Student: The site on this target, an RRM domain-containing protein from Osteoglossocephalai, features a phenylalanine on a helix, flanked by leucines. The binder is a nanobody, numbered sequentially rather than by an antibody scheme.

The target sequence is MNSNTHVIQVTNVSPSTTSEQMRTLFGFLGTIEELKLFPPDDSPLPVTSRVCFVKFLEAESVGVSQHLTNTVFVDRALIVVPFAEAKQPARVACS

The starting design is QVQLVESGGGLVQAGGTLKLSCAASGSLSSFFIMAWYRQAPGKQRELVASILKDGTTNYADSVKGRFTISKDNAENTLYLRMNSLKPEDTAVYYCKALRDSSKKHEAYWGQGTQVTVSS

In silico complex, binder last:
Amino acid sequence: MNSNTHVIQVTNVSPSTTSEQMRTLFGFLGTIEELKLFPPDDSPLPVTSRVCFVKFLEAESVGVSQHLTNTVFVDRALIVVPFAEAKQPARVACS
Amino acid sequence: QVQLVESGGGLVQAGGTLKLSCAASGSLSSFFIMAWYRQAPGKQRELVASILKDGTTNYADSVKGRFTISKDNAENTLYLRMNSLKPEDTAVYYCKALRDSSKKHEAYWGQGTQVTVSS
Repeated sequence: MNSNTHVIQVTNVSPSTTSEQMRTLFGFLGTIEELKLFPPDDSPLPVTSRVCFVKFLEAESVGVSQHLTNTVFVDRALIVVPFAEAKQPARVACS
Repeated sequence: QVQLVESGGGLVQAGGTLKLSCAASGSLSSFFIMAWYRQAPGKQRELVASILKDGTTNYADSVKGRFTISKDNAENTLYLRMNSLKPEDTAVYYCKALRDSSKKHEAYWGQGTQVTVSS
């Protein structure tokens, strides 16, 4: 497939990062249809990182977004990879 | 306290060329991403083009091949060169930037510049 996934998985996200911050950042790279951050903004869970899934309107945004890999956002470098659309982006991926 | 000021809008004939500028009051290296957005009458504001800190560019399909985003770090200015303009490109064009901050990420908008493409 011609990198036709519309979803990215963003890992190594600071635990202090909010879904609004992620939406603002990735909104520069395309129209966002769906964004989910785990744990969510209001979660009391003590975590060392968060995972964000972003679904774009256009598949080309997936390729451009990967250029944010190794960019420090908040306090650590993001890891941005394509995510297969056959499953909904609902769970933290294992490293 | 970042200020973004757009210029270069105006009336142009279809097929024409126009270059928009967005002057920043601080160093462009303080931004993760800068972008041009536009809003046509009766439509939602849409992303036109963006440029990352490392120079990587992204374009909306509707402008790809006709518009070029660029920046000049020495002039602290973001540009949008618009070739082969069409009436459907008529809109207010806005500069937007996301500041590179260790704890806060603030987006800044310009006030916009009108582009009108006549047939």

How does it sit?

Tutor: Every structure and binding effect here is a prediction, and nothing is measured. The binder's Ile33, Ala35, Leu47, Lys96 and Leu98 surround that phenylalanine, the target's Phe28. CDR2 lies by the target's helical His67 and Leu68, and binder Phe32 rests on the strand from Thr71 to Phe73.

Student: Judge the Ser50Arg+Ser102Asn variant: does predicted binding drop? Ser50 in CDR2 hydrogen-bonds to the target's Phe28 backbone, and Ser102 in CDR3 grazes its Val74.

Tutor: Yes, it drops steeply, and no reliable binding arrangement emerges. A long, charged arginine may suit this largely nonpolar patch badly, though either substitution could be responsible.

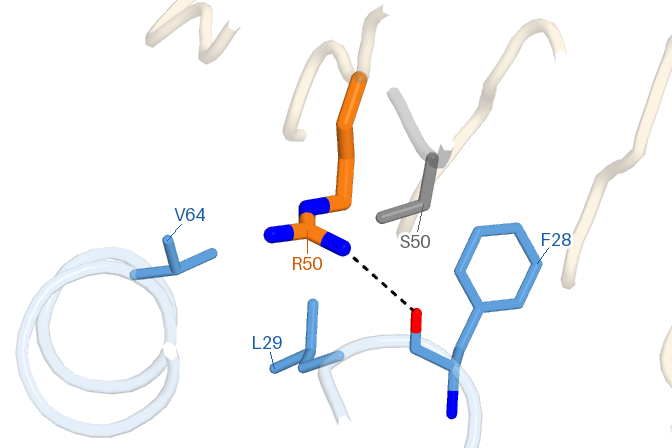
Ser50Arg near the target's Phe28, Leu29 and Val64, with the old side chain gray, the new one orange and target residues blue. Dashes in these pictures mark polar contacts in a single prediction; the text follows the consensus of the predictions, so the two can differ.

Student: Would Met34Ser help or hurt? This CDR1 methionine only brushes the target's Phe28.

Tutor: Neither, really, in the prediction. Serine makes no lasting target contact, so this side chain probably contributes little to the interface. Met34 stays.

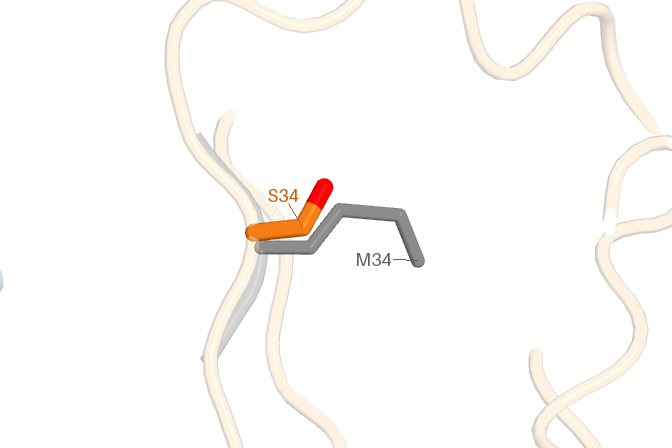
Met34Ser, with no target residue close enough to draw.

Student: Does Ser50Asn+Ser102Ala improve complementarity? Again, these serines touch the target's Phe28 backbone and Val74.

Tutor: No, predicted binding worsens, and the binder's placement becomes uncertain. Asparagine may be unable to copy the serine's hydrogen bond, but its effect cannot be separated from the alanine's.

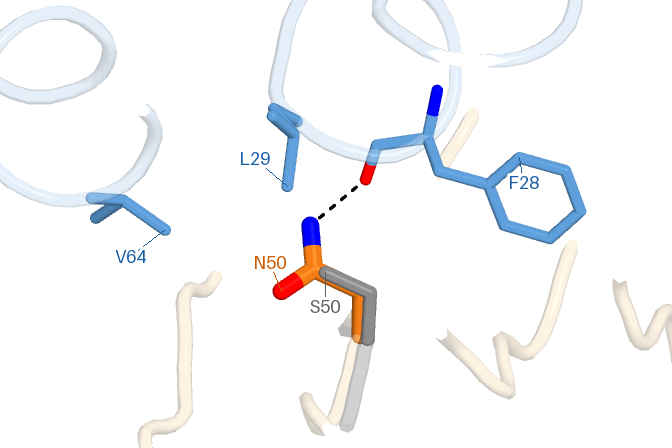
Ser50Asn beside the target's Phe28, Leu29 and Val64.

Student: Rate Ile33Trp+Ser102Asn as positive, negative or null for affinity. Ile33 in CDR1 lies against the target's Phe28 and Leu29, while Ser102 skims Val74.

Tutor: Strongly negative, by prediction, with no dependable complex. Tryptophan may be too bulky for this spot, although Ser102Asn remains a suspect too.

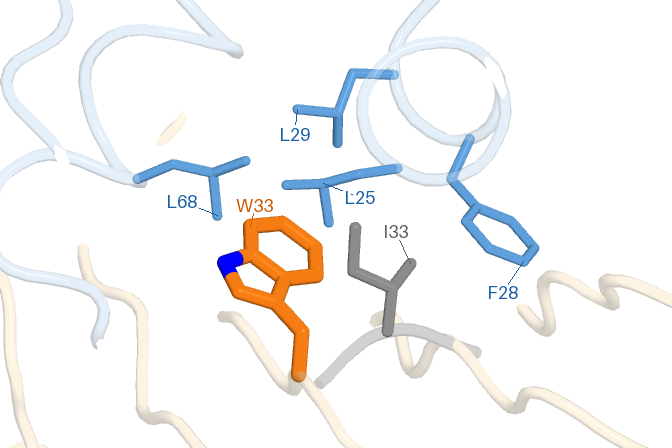
Ile33Trp among the target's Leu25, Phe28, Leu29 and Leu68.

Student: After Lys53Arg+Asn58Tyr in CDR2, is binding more or less avid? Lys53 has no regular target contact; Asn58 hydrogen-bonds to the target's Leu29 backbone and touches Val64.

Tutor: More avid, the model suggests, and this becomes the working design. Tyr58 covers the target's Leu29, Gly30 and Val64 and hydrogen-bonds to its Glu58. Arg53 stays unengaged, so the tyrosine's broad ring and hydroxyl are the likelier cause, though neither substitution is tested alone.

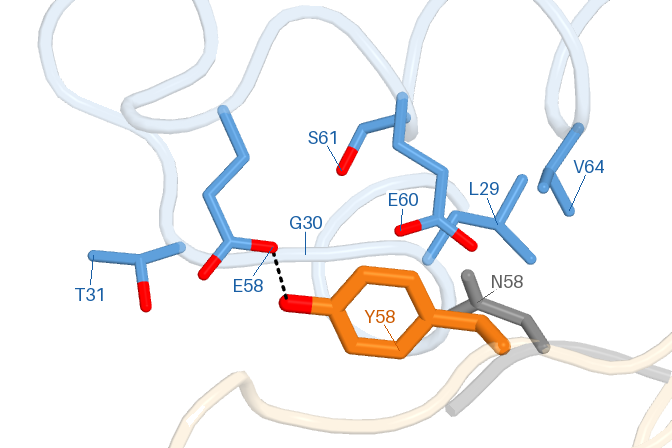
Asn58Tyr beside the target's Leu29, Gly30, Glu58 and Val64.

Student: Judge Asp54Ser+Ala107Val: does binding drop? Asp54 in CDR2 hydrogen-bonds to the target's His67, and Ala107 in CDR3 has no consistent contact.

Tutor: Yes, it is predicted to drop. Ser54 loses that bond, Val107 just reaches the target's Thr24, and binder His105 lets go of Val74. Serine may be too short to replace the carboxylate, but the valine could also matter.

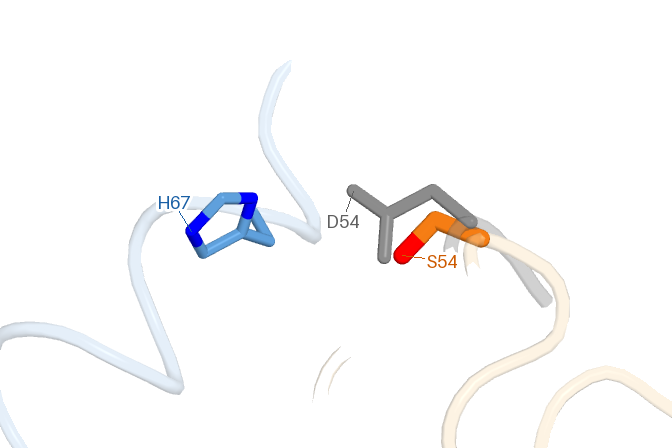
Asp54Ser next to the target's His67.

Student: Would Ile33Arg help or hurt, given that Ile33 contacts the target's Phe28 and Leu29?

Tutor: Hurt, and badly: the prediction yields no convincing placement. This substitution comes alone, so position 33 itself is sensitive. Burying a long, charged side chain against hydrophobic residues is probably costly.

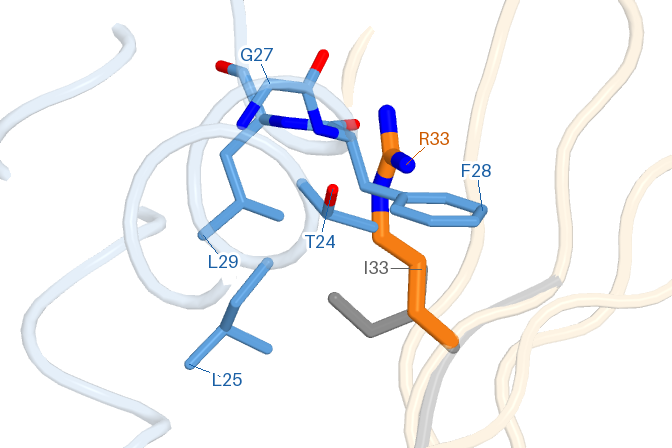
Ile33Arg laid onto the earlier design's pose, near the target's Leu25, Phe28 and Leu29.

Student: Does Ala35Val improve complementarity? This CDR1 alanine sits against the target's Phe28.

Tutor: No, computed binding worsens greatly. Val35 still meets Phe28, and binder Phe32 gains Leu25, but Leu52 leaves the target's Leu29, while Thr56 and Tyr58 lose their hydrogen bonds to His67 and Glu58. In this arrangement, the extra bulk seems to dislodge CDR2.

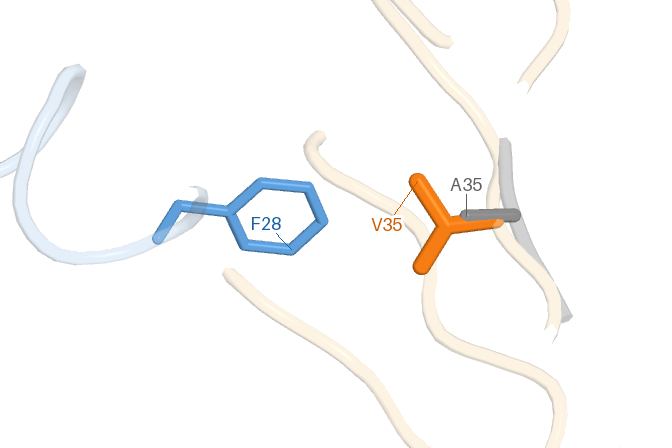
Ala35Val by the target's Phe28, with the old binder laid onto the new pose.

Student: Rate Ser50Phe+Arg99Asp for affinity. Ser50 hydrogen-bonds to the target's Phe28 backbone, and Arg99 in CDR3 holds no steady contact.

Tutor: Positive, by prediction, and both substitutions join the working design. The binder shifts, with Phe50 lying across the target's Leu29, Val64, His67 and Leu68. Binder Phe32 picks up Leu25, Leu68 and Val72, while Ile33 and Leu52 leave Leu29 and Leu47 leaves Phe28. Asp99 makes no stable contact, so I suspect the gain comes from a ring bridging hydrophobic faces of the target's helices.

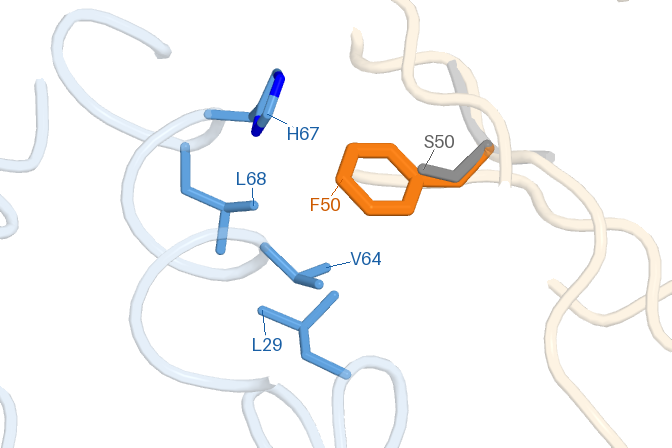
Ser50Phe against the target's Leu29, Val64, His67 and Leu68, with the old binder laid onto the new pose.

Student: After Asp100Tyr+His105Gln in CDR3, is binding more or less avid? Asp100 touches the target's Phe73 and hydrogen-bonds to the Val74 backbone; His105 rests on and hydrogen-bonds to its Gln21.

Tutor: Much less avid, in the model. Tyr100 keeps the aspartate's contacts, and Gln105 touches Gln21 and Phe73 without the hydrogen bond. Binder Phe32 and Phe50 both lose Leu68, and Phe32 also loses Val72, so changes in CDR3 may loosen the central packing.

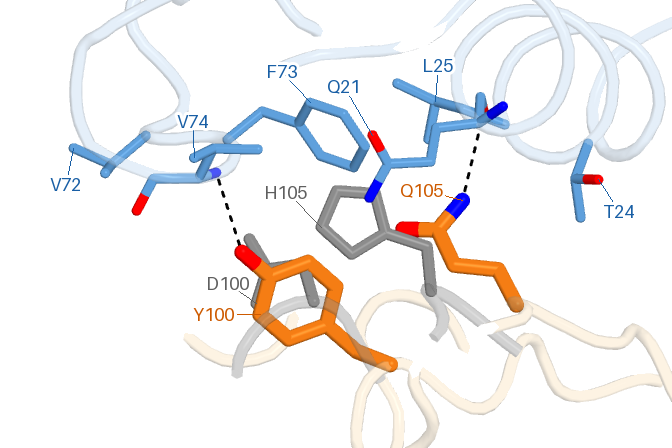
Asp100Tyr+His105Gln near the target's Gln21, Phe73 and Val74.

Student: Judge Phe32Trp+Asp100Glu: does binding drop? Phe32 in CDR1 nestles among the target's Leu25, Leu68, Thr71, Val72 and Phe73, and Asp100 holds Phe73 and Val74.

Tutor: Yes, predicted binding drops sharply. Trp32 retains only Val72 and Phe73, Glu100 has no persistent contact, and binder Phe50 loses Leu68. Both substitutions keep the general chemistry but add size, which suggests a close fit at one or both positions.

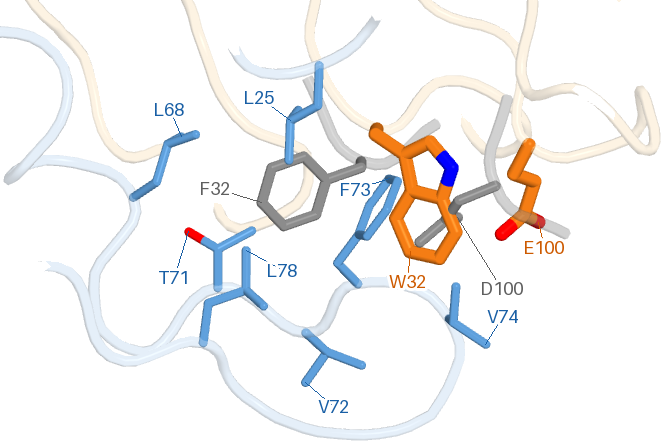
Phe32Trp+Asp100Glu near the target's Leu25, Leu68, Val72, Phe73 and Val74.

Student: Would Phe32His+Phe50Leu help or hurt? Phe32 spans the target's Leu25, Leu68 and Thr71 to Phe73; Phe50 covers Leu29, Val64, His67 and Leu68.

Tutor: Hurt severely, by prediction, leaving no trustworthy arrangement. Histidine is more polar and leucine lacks the flat ring, so either could weaken the hydrophobic packing.

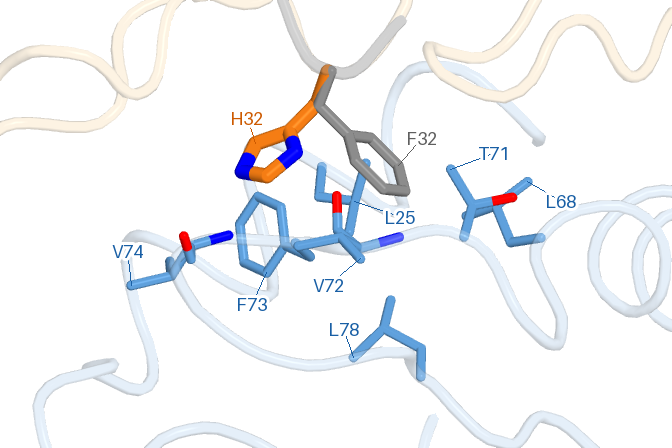
Phe32His laid onto the earlier design's pose, near the target's Leu25, Leu68, Thr71 and Phe73.

Student: Does Ala107Val alone improve complementarity? Ala107 now touches the target's Phe28.

Tutor: Yes, predicted binding improves, and the working design takes it. Val107 only brushes the target's Thr24, binder Leu98 gains Thr24, and Phe32 loses Val72. These contacts hardly explain the gain. The earlier loss with this valine may reflect Asp54Ser or the different pose.

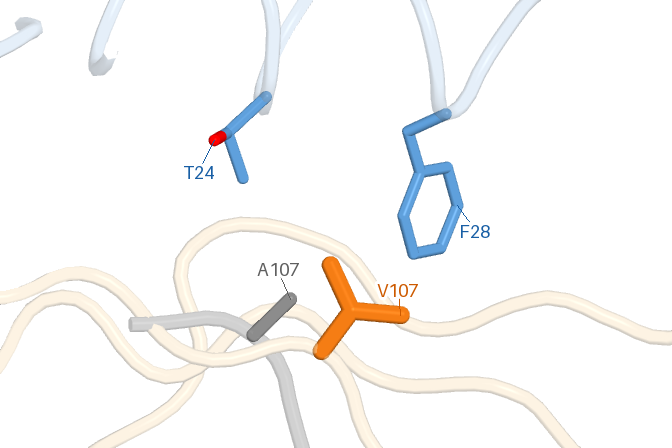
Ala107Val near the target's Thr24 and Phe28.

Student: Rate Phe50Ser+His105Ser for affinity. Phe50 contacts the target's Leu29, Val64, His67 and Leu68, and His105 its Gln21 and Phe73.

Tutor: Very negative, the prediction says. Ser50 makes no sustained contact, and Ser105 touches only the target's Thr24. Small serines probably leave bare the surfaces both rings covered, though each one's share is unknown.

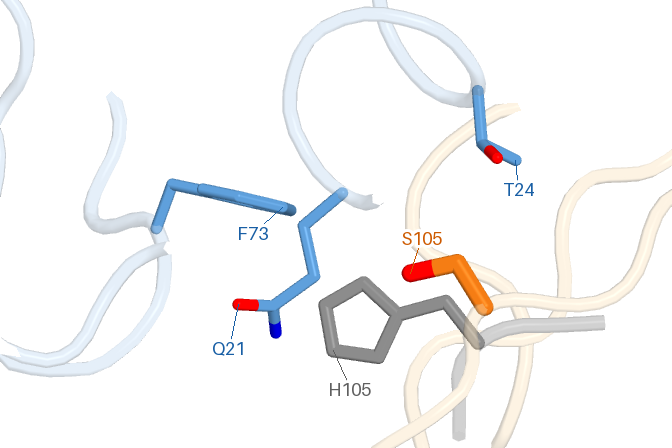
His105Ser near the target's Gln21, Thr24 and Phe73.

Student: After Leu98His, is binding more or less avid? Leu98 in CDR3 lies against the target's Thr24, Leu25 and Phe28.

Tutor: Apparently neither; modelled binding looks about the same. His98 keeps Thr24 and Phe28, while binder Ile33 takes up Leu25 and Val107 reaches Phe28. Those neighbors may compensate. The working design keeps leucine.

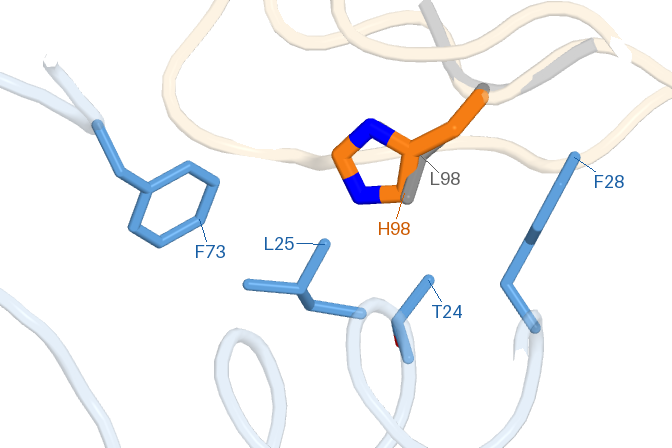
Leu98His beside the target's Thr24, Leu25 and Phe28.

Student: Judge Ile33Leu: does binding drop? Ile33 currently contacts just the target's Phe28.

Tutor: Yes, it drops in the prediction. Leu33 still touches Phe28, and the binder gains contacts at Val72 and Phe73, but its Ala35 loses Phe28 and Leu98 loses Thr24. With tryptophan and arginine also faring poorly, isoleucine's compact, branched shape seems to matter alongside its hydrophobicity.

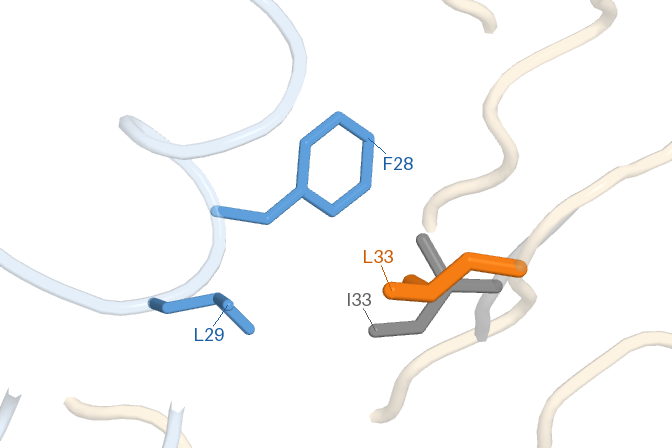
Ile33Leu next to the target's Phe28 and Leu29.

Student: Would Ala35Val help or hurt in the present working design, where Ala35 meets the target's Phe28?

Tutor: Help, by prediction, and it is kept. Val35 stays on Phe28. Binder Phe32 regains Val72, Arg53 hydrogen-bonds to the Val72 backbone and Asp54 to Thr71, although Leu98 loses Thr24. The same substitution did great harm earlier, so the shifted pose that came with Ser50Phe+Arg99Asp may leave room for valine.

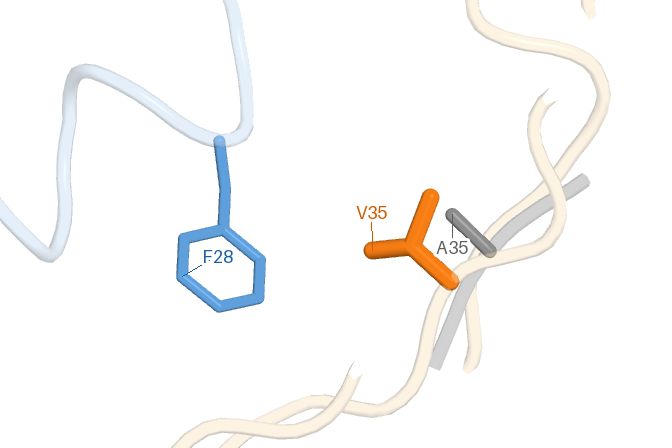
Ala35Val against the target's Phe28.

Student: Which design is best overall?

Tutor: That last variant, which carries Ala35Val+Ser50Phe+Lys53Arg+Asn58Tyr+Arg99Asp+Ala107Val. It is predicted to bind far better than the start, with a confidently modelled interface.

Its sequence is QVQLVESGGGLVQAGGTLKLSCAASGSLSSFFIMVWYRQAPGKQRELVAFILRDGTTYYADSVKGRFTISKDNAENTLYLRMNSLKPEDTAVYYCKALDDSSKKHEVYWGQGTQVTVSS

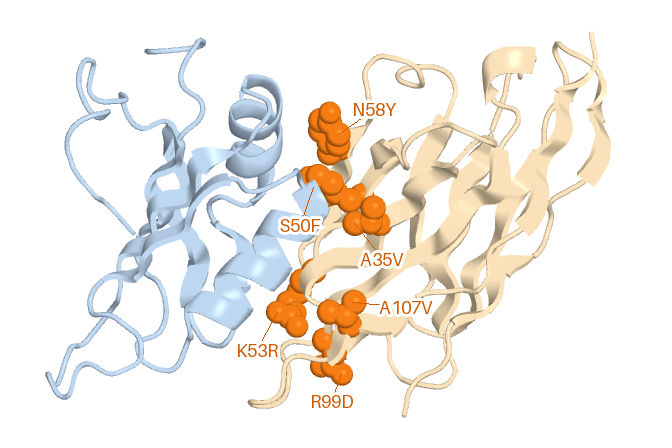
The whole final complex, with the target pale blue, the binder pale orange and side chains that differ from the start as orange spheres.

Student: So what does this target want from a binder?

Tutor: The predictions favor a close, mostly nonpolar enclosure for the target's Phe28, formed by binder Ile33, Val35, Lys96, Leu98 and Val107, with Tyr37 hydrogen-bonding to its backbone. Position 33 does best as isoleucine, whereas 98 tolerates histidine. Valine at 35 and 107 is favored only in the later designs.

They also favor aromatic rings on the neighboring hydrophobic surface: binder Phe32 between the target's Leu25, Leu68 and the Thr71 to Phe73 strand, Phe50 across Leu29, Val64, His67 and Leu68, and Tyr58 on Val64 and His67. Around the rim, binder Arg53, Asp54 and Asp100 hydrogen-bond to the target's Val72, Thr71 and Val74, and His105 covers Gln21 and Phe73.

They disfavor charge or reshaping at binder position 33. With less certainty, since these substitutions come in pairs, they disfavor polar residues or leucine at 50, other rings at 32, and replacing Asp54, Asp100 or His105.